# Editing a minibinder against a tRNA methyltransferase

The starting design is a 76-residue minibinder that lays its first strand alongside a strand of its target, the tRNA (cytidine(34)-2'-O)-methyltransferase of Francisella tularensis.

Target: FEVKQLRRAGLEFHEFEDHKIYKNFAEFYQQNKDKQIWACTTKAKQYYHQVEFSCDDILLFGPETRGLPADVLELLKQTQLKIPMHKNSCSLNLSNSVAVILYGALNNIGFEKLGLL

Starting design: MKLRIVFPVSKSEVRSALDALNKLKELSGREAPGARVEIVNTDDGEYLLISVALEDGRFLYSSEAERILRRIAEEQ

Backbone model:
Amino acid sequence: FEVKQLRRAGLEFHEFEDHKIYKNFAEFYQQNKDKQIWACTTKAKQYYHQVEFSCDDILLFGPETRGLPADVLELLKQTQLKIPMHKNSCSLNLSNSVAVILYGALNNIGFEKLGLL
Amino acid sequence: MKLRIVFPVSKSEVRSALDALNKLKELSGREAPGARVEIVNTDDGEYLLISVALEDGRFLYSSEAERILRRIAEEQ
Repeated sequence: FEVKQLRRAGLEFHEFEDHKIYKNFAEFYQQNKDKQIWACTTKAKQYYHQVEFSCDDILLFGPETRGLPADVLELLKQTQLKIPMHKNSCSLNLSNSVAVILYGALNNIGFEKLGLL
Repeated sequence: MKLRIVFPVSKSEVRSALDALNKLKELSGREAPGARVEIVNTDDGEYLLISVALEDGRFLYSSEAERILRRIAEEQ
């Protein structure tokens, strides 16, 4: 073992000790309820460009095949977002949806303020 | 700034989560020291919380989340 390998192994072990695991979504929600949680779903009634984002917000995405569970959507019924699409379009895949909504949020917060210009 | 993104990590969705993570990695260009990885367990599966932050105009990104996702993918 080189000194570099021992240092890397120690660092990874330390980071695992800071790992946080929630029992269920309700626990995650209760511990993060002081932050805005946006549920990104095709079932939303509002679009991502119509809301105001903050730097501490949480963007929650569901599985592509089944979406977010109904109990999660009920908890977040006032803070759901969708991407505007043609009515006959297919849904975007997860990676594209993340990119669209992330950059929508960055634009809303302000690209220049965030140092992206 | 610490904008947080939560991905699904179930066996059926691990490929999609890896694709999203790779997209974020390409946007950031840089590994973030001390970024947190959190797991959110639900009735329908687990979610991986990946903190993506901006610092000095760059996204910060954690390789630990990528390692976890790749390990889940290999269990298939």

Binder strand 1 pairs with target C55 through F61, strand 3 follows the target's K20–Y22 loop, and helix 1 leans on target L94 and V98. Every structure and outcome here is a model's prediction, plausible but untested by experiment.

Each mutant is compared with the template, the best design so far. Residues belong to the binder unless marked as the target's.

## 1. L27F/V40F

Problem: L27 in helix 1 touches target Y103, and V40 in strand 3 meets target Y22, F25 and F28. Is L27F/V40F a gain or a loss?

Solution: A predicted wash, so the template stays. F27 adds target A99, while F40 trades target F28 for N24. The larger rings seem to offer no net advantage.

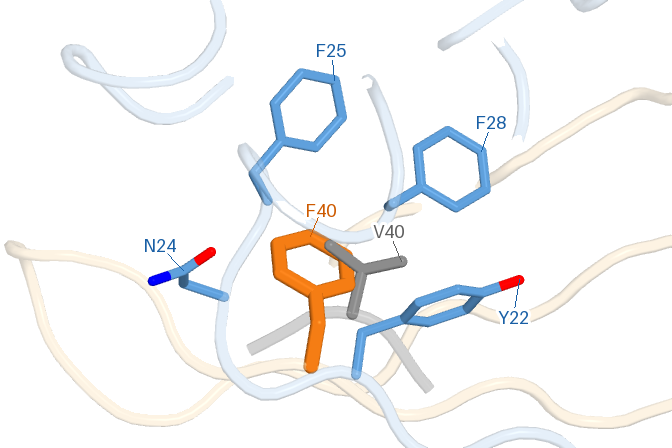
V40F beside target Y22, F25 and F28, with the old side chain gray, the new one orange and target residues blue. Throughout, dashed lines are the polar contacts of just the one model drawn; some don't hold up in repeat predictions, and the text doesn't count them.

## 2. E13P/E38N/Y47F

Problem: E13 in helix 1 hydrogen-bonds to target E64 and T65; strand residues E38 and Y47 touch target Y22 and P63, respectively. What does E13P/E38N/Y47F do to binding?

Solution: It greatly weakens predicted binding, leaving no reliable pose. Proline may disturb the helix and cannot replace glutamate's bonds, though any of the edits could contribute.

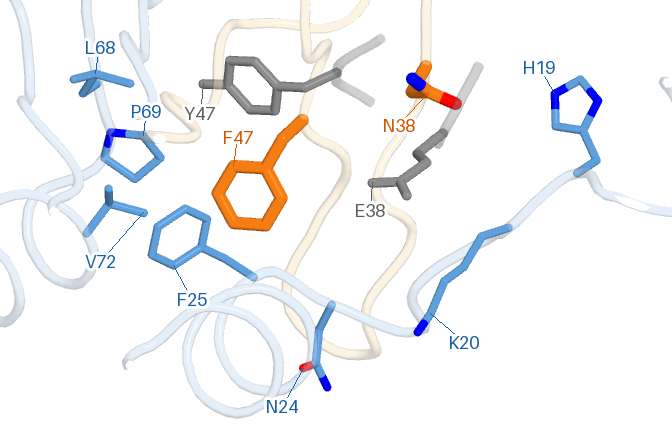
E38N and Y47F overlaid on the template's pose, near target K20, F25 and P69.

## 3. F59H

Problem: F59 in strand 5 rests against target L102, Y103 and L106. Your budget covers only improvements; does F59H qualify?

Solution: It doesn't; predicted binding is flat. H59 makes no lasting target contact, suggesting that this packing is dispensable.

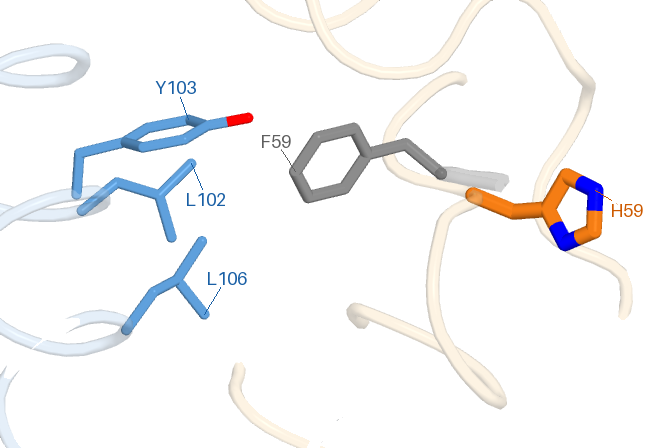
F59H with target L102, Y103 and L106.

## 4. V6N/E38R

Problem: V6 in strand 1 pairs with target L59 and F61 and touches target I58 and L60; E38 meets target Y22. Is V6N/E38R a gain or a loss, in your view?

Solution: A large predicted loss, with no dependable placement. Polar asparagine probably suits these greasy neighbours poorly, although E38R may share the blame.

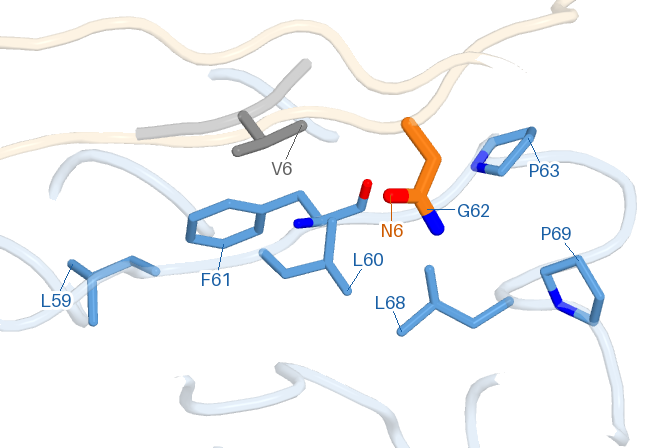
V6N overlaid on the template's pose, near target L59, L60 and F61.

## 5. L3Y

Problem: L3 in strand 1 nestles against target D57, L59 and L102. What does L3Y do to binding?

Solution: It weakens modelled binding, and the pose becomes uncertain. Tyrosine may be too bulky or polar for leucine's niche.

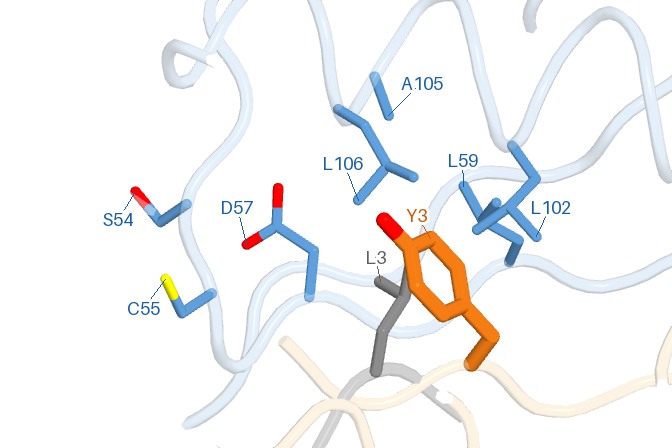
L3Y among target C55, D57, L59 and L102.

## 6. G34A

Problem: G34 sits in a loop without a persistent target contact. Does G34A earn a place in your budget?

Solution: It doesn't; computed binding is level. A34 also stays clear of the target, so its methyl group presumably has nothing to grip.

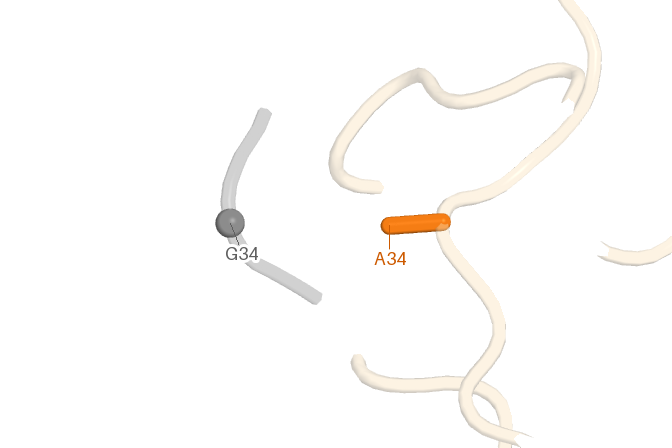
G34A, with the template overlaid on the new pose and no target residue nearby.

## 7. S12N

Problem: S12 in helix 1 has no regular partner on the target. Would you call S12N a gain or a loss?

Solution: Neither, the model suggests. N12 finds no partner either, consistent with a polar swap outside the contact surface.

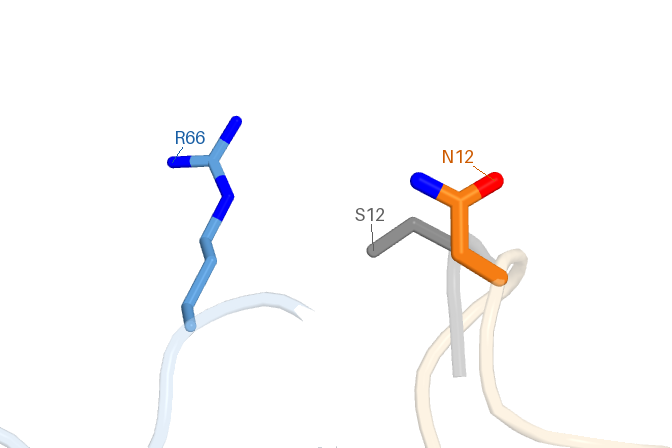
S12N with target R66.

## 8. I5E/L24Q

Problem: I5 in strand 1 contacts target F61, V98 and L102, and L24 in helix 1 also meets target V98. What does I5E/L24Q do to binding?

Solution: Predicted binding falls sharply, and no trustworthy pose emerges. Burying charged or polar groups against this hydrophobic patch probably strips away their water without compensation.

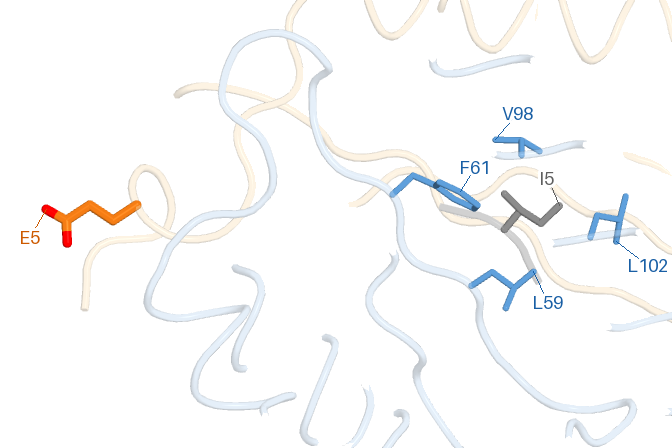
I5E overlaid on the template's pose, near target F61, V98 and L102.

## 9. K2H/R4P

Problem: Loop residue K2 makes a backbone bond to target C55. R4 in strand 1 pairs with target D57 and L59 and hydrogen-bonds to target N32. Does K2H/R4P qualify as an improvement?

Solution: It doesn't; expected binding drops and the placement is doubtful. Proline lacks a backbone NH, so broken strand pairing is a plausible cause.

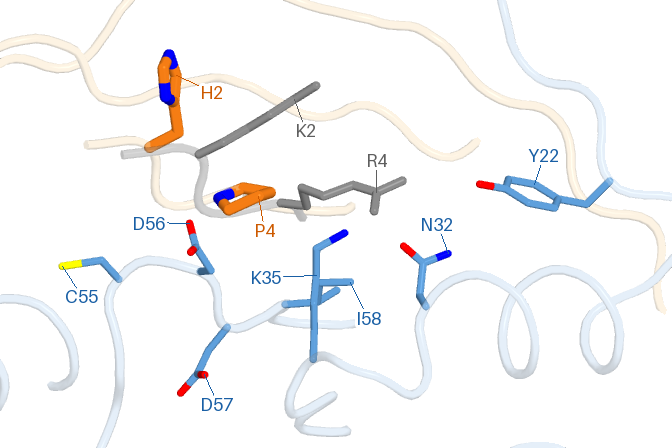
R4P and K2H near target N32, C55 and D57.

## 10. F7H/E13V

Problem: F7 in strand 1 grazes target L94, while E13 bonds to the target's E64–T65 loop. Is F7H/E13V a gain or a loss?

Solution: A predicted loss, without a settled pose. Valine cannot make glutamate's hydrogen bonds, and histidine is more polar than phenylalanine; either could matter.

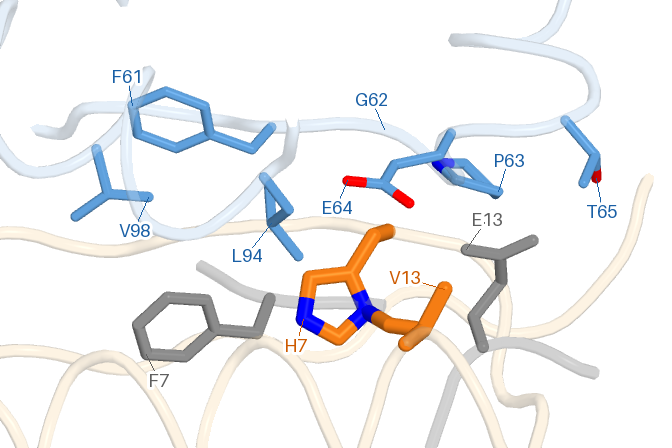
E13V and F7H overlaid on the template's pose, near target E64, T65 and L94.

## 11. V40I

Problem: V40 faces the aromatic cluster of target Y22, F25 and F28. What does V40I do to binding?

Solution: It strengthens predicted binding, and this mutant becomes the template. I40 keeps the same partners, probably filling the space better while retaining the branched shape that strands favor.

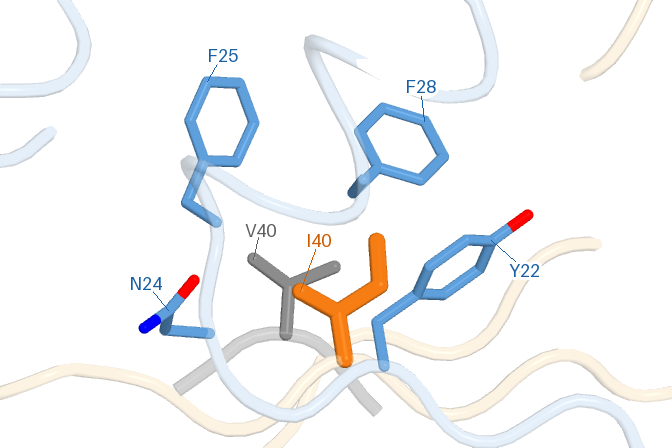
V40I against target Y22, F25 and F28.

## 12. V6I/P8I/S16Q

Problem: In strand 1, V6 now touches target L60, and P8 meets target G62 and P63. S16 in helix 1 bonds to target E64. Is V6I/P8I/S16Q worth your budget?

Solution: It is; predicted binding rises greatly, making this the template. The pose shifts, and I6 adds target F28 and I58. I8 forms backbone bonds to target F61 and R66 and contacts target L68, P69 and V72. Q16 bonds to the backbone of target E64. Replacing proline plausibly extends the strand pairing, but the edits share the credit.

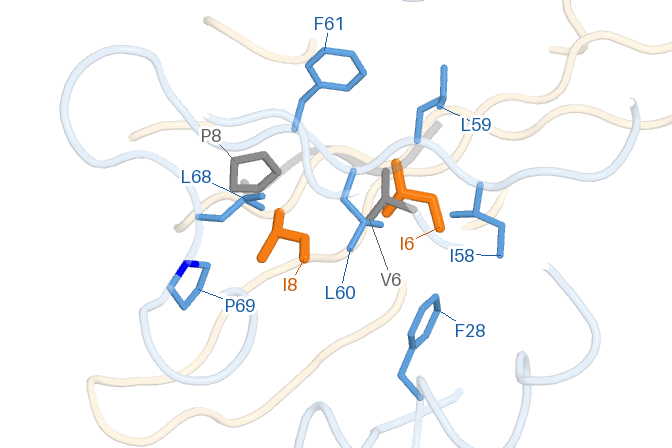
P8I and V6I among target F28, I58, F61 and L68.

## 13. L3E/A20Q/L54V

Problem: L3 touches target L59, A20 in helix 1 meets target L94 and S95, and L54 in strand 4 contacts target L106. Is L3E/A20Q/L54V a gain or a loss?

Solution: A large computed loss. The binder shifts: Q20 bonds to target S95 and V54 brushes target L114, but E3 leaves target L59 and backbone bonds to target C55 disappear. Charge at a hydrophobic site may pry the strand's end loose.

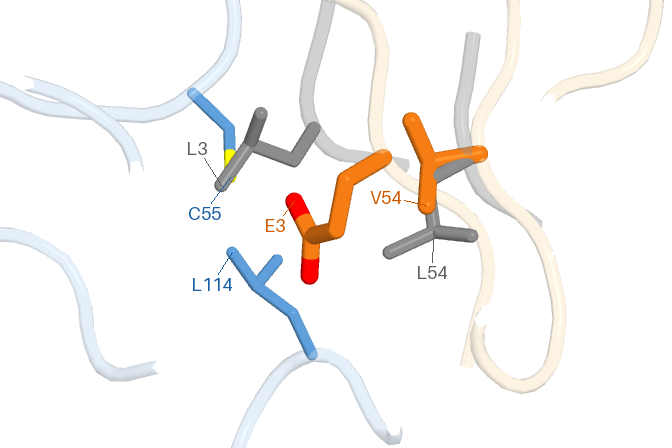
L3E and L54V near target C55 and L114, with the template overlaid on the new pose.

## 14. L27F

Problem: In this template, L27 has no consistent target contact. What does L27F alone do to binding?

Solution: It weakens predicted binding. F27 gains no partner, while E38 loses target K20 and I68 loses target F16. The local contacts don't explain the drop.

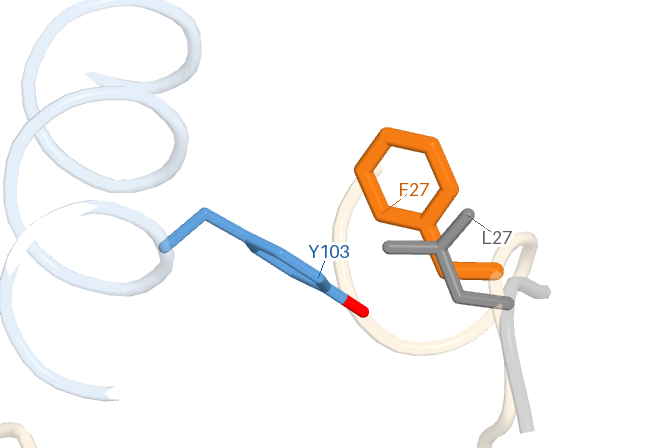
L27F with target Y103.

## 15. K2G/F7W/I72L

Problem: K2's backbone bonds to target C55 and D56, F7 contacts target F61, L94 and V98, and I72 in helix 2 touches target F13. Does K2G/F7W/I72L merit funding?

Solution: It doesn't; modelled binding falls steeply. G2 keeps its bonds, W7 loses target F61, and L72 switches to target F1. Tryptophan may fit poorly, or glycine may loosen the chain.

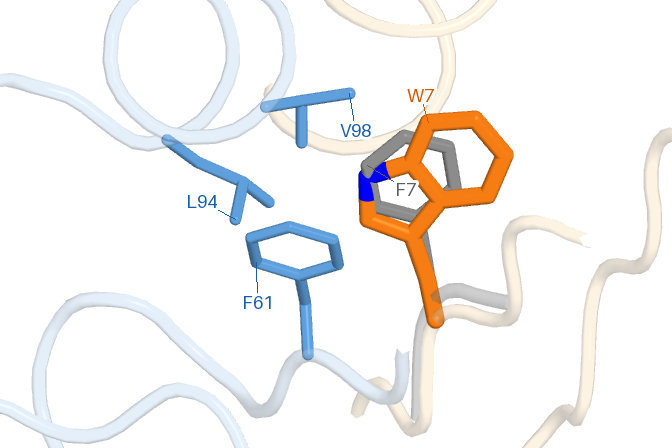
F7W beside target F61, L94 and V98.

## 16. K2P

Problem: K2 holds target C55 and D56 through its backbone. Would you judge K2P a gain or a loss?

Solution: A wash, by prediction. P2 loses those bonds and only skims the target, suggesting that this end is forgiving.

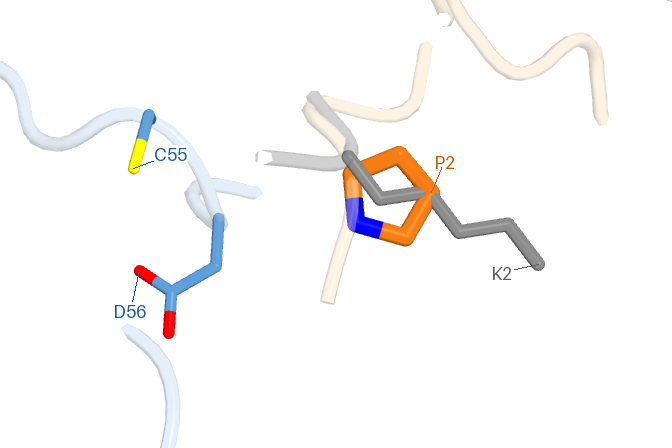
K2P near target C55 and D56.

## 17. K11R/D56N

Problem: K11 in helix 1 touches target A9, while the binder's loop residue D56 lacks a stable contact. What does K11R/D56N do to binding?

Solution: It strengthens predicted binding and is kept. R11 grazes target G10, N56 brushes target L114 and G115, and neighbouring G57 gains a backbone bond to target L114. Removing a negative charge may let the target's tail approach, though neither edit is tested alone.

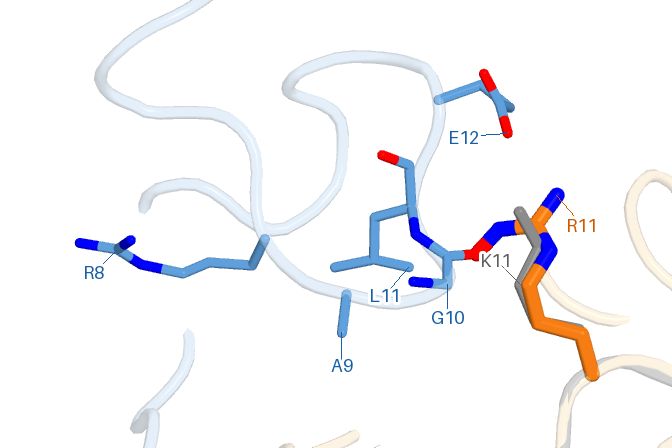
K11R near target A9 and G10.

## What this target wants

The best design carries V6I/P8I/K11R/S16Q/V40I/D56N and is predicted to bind far better than the start, with a confidently modelled interface.

Final design: MKLRIIFIVSRSEVRQALDALNKLKELSGREAPGARVEIINTDDGEYLLISVALENGRFLYSSEAERILRRIAEEQ

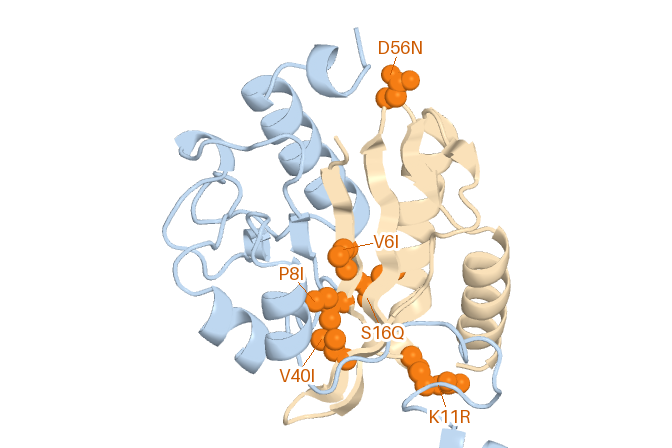
The final complex, with the target pale blue, the binder pale orange and changed side chains as orange spheres.

The predictions favor a first strand that pairs with target C55 through F61, with hydrophobic side chains at binder positions 3 and 5 through 8. They also favor isoleucine at 40 against the target's aromatic cluster and, less certainly, polar residues at 13 and 16 beside target P63–R66 and a neutral residue at 56 near the target's tail.

They argue against aromatic rings at binder positions 3 and 27. Judging only from combined edits, they also discourage proline at 4 or 8, tryptophan at 7, and polar or charged replacements for the first strand's hydrophobic residues.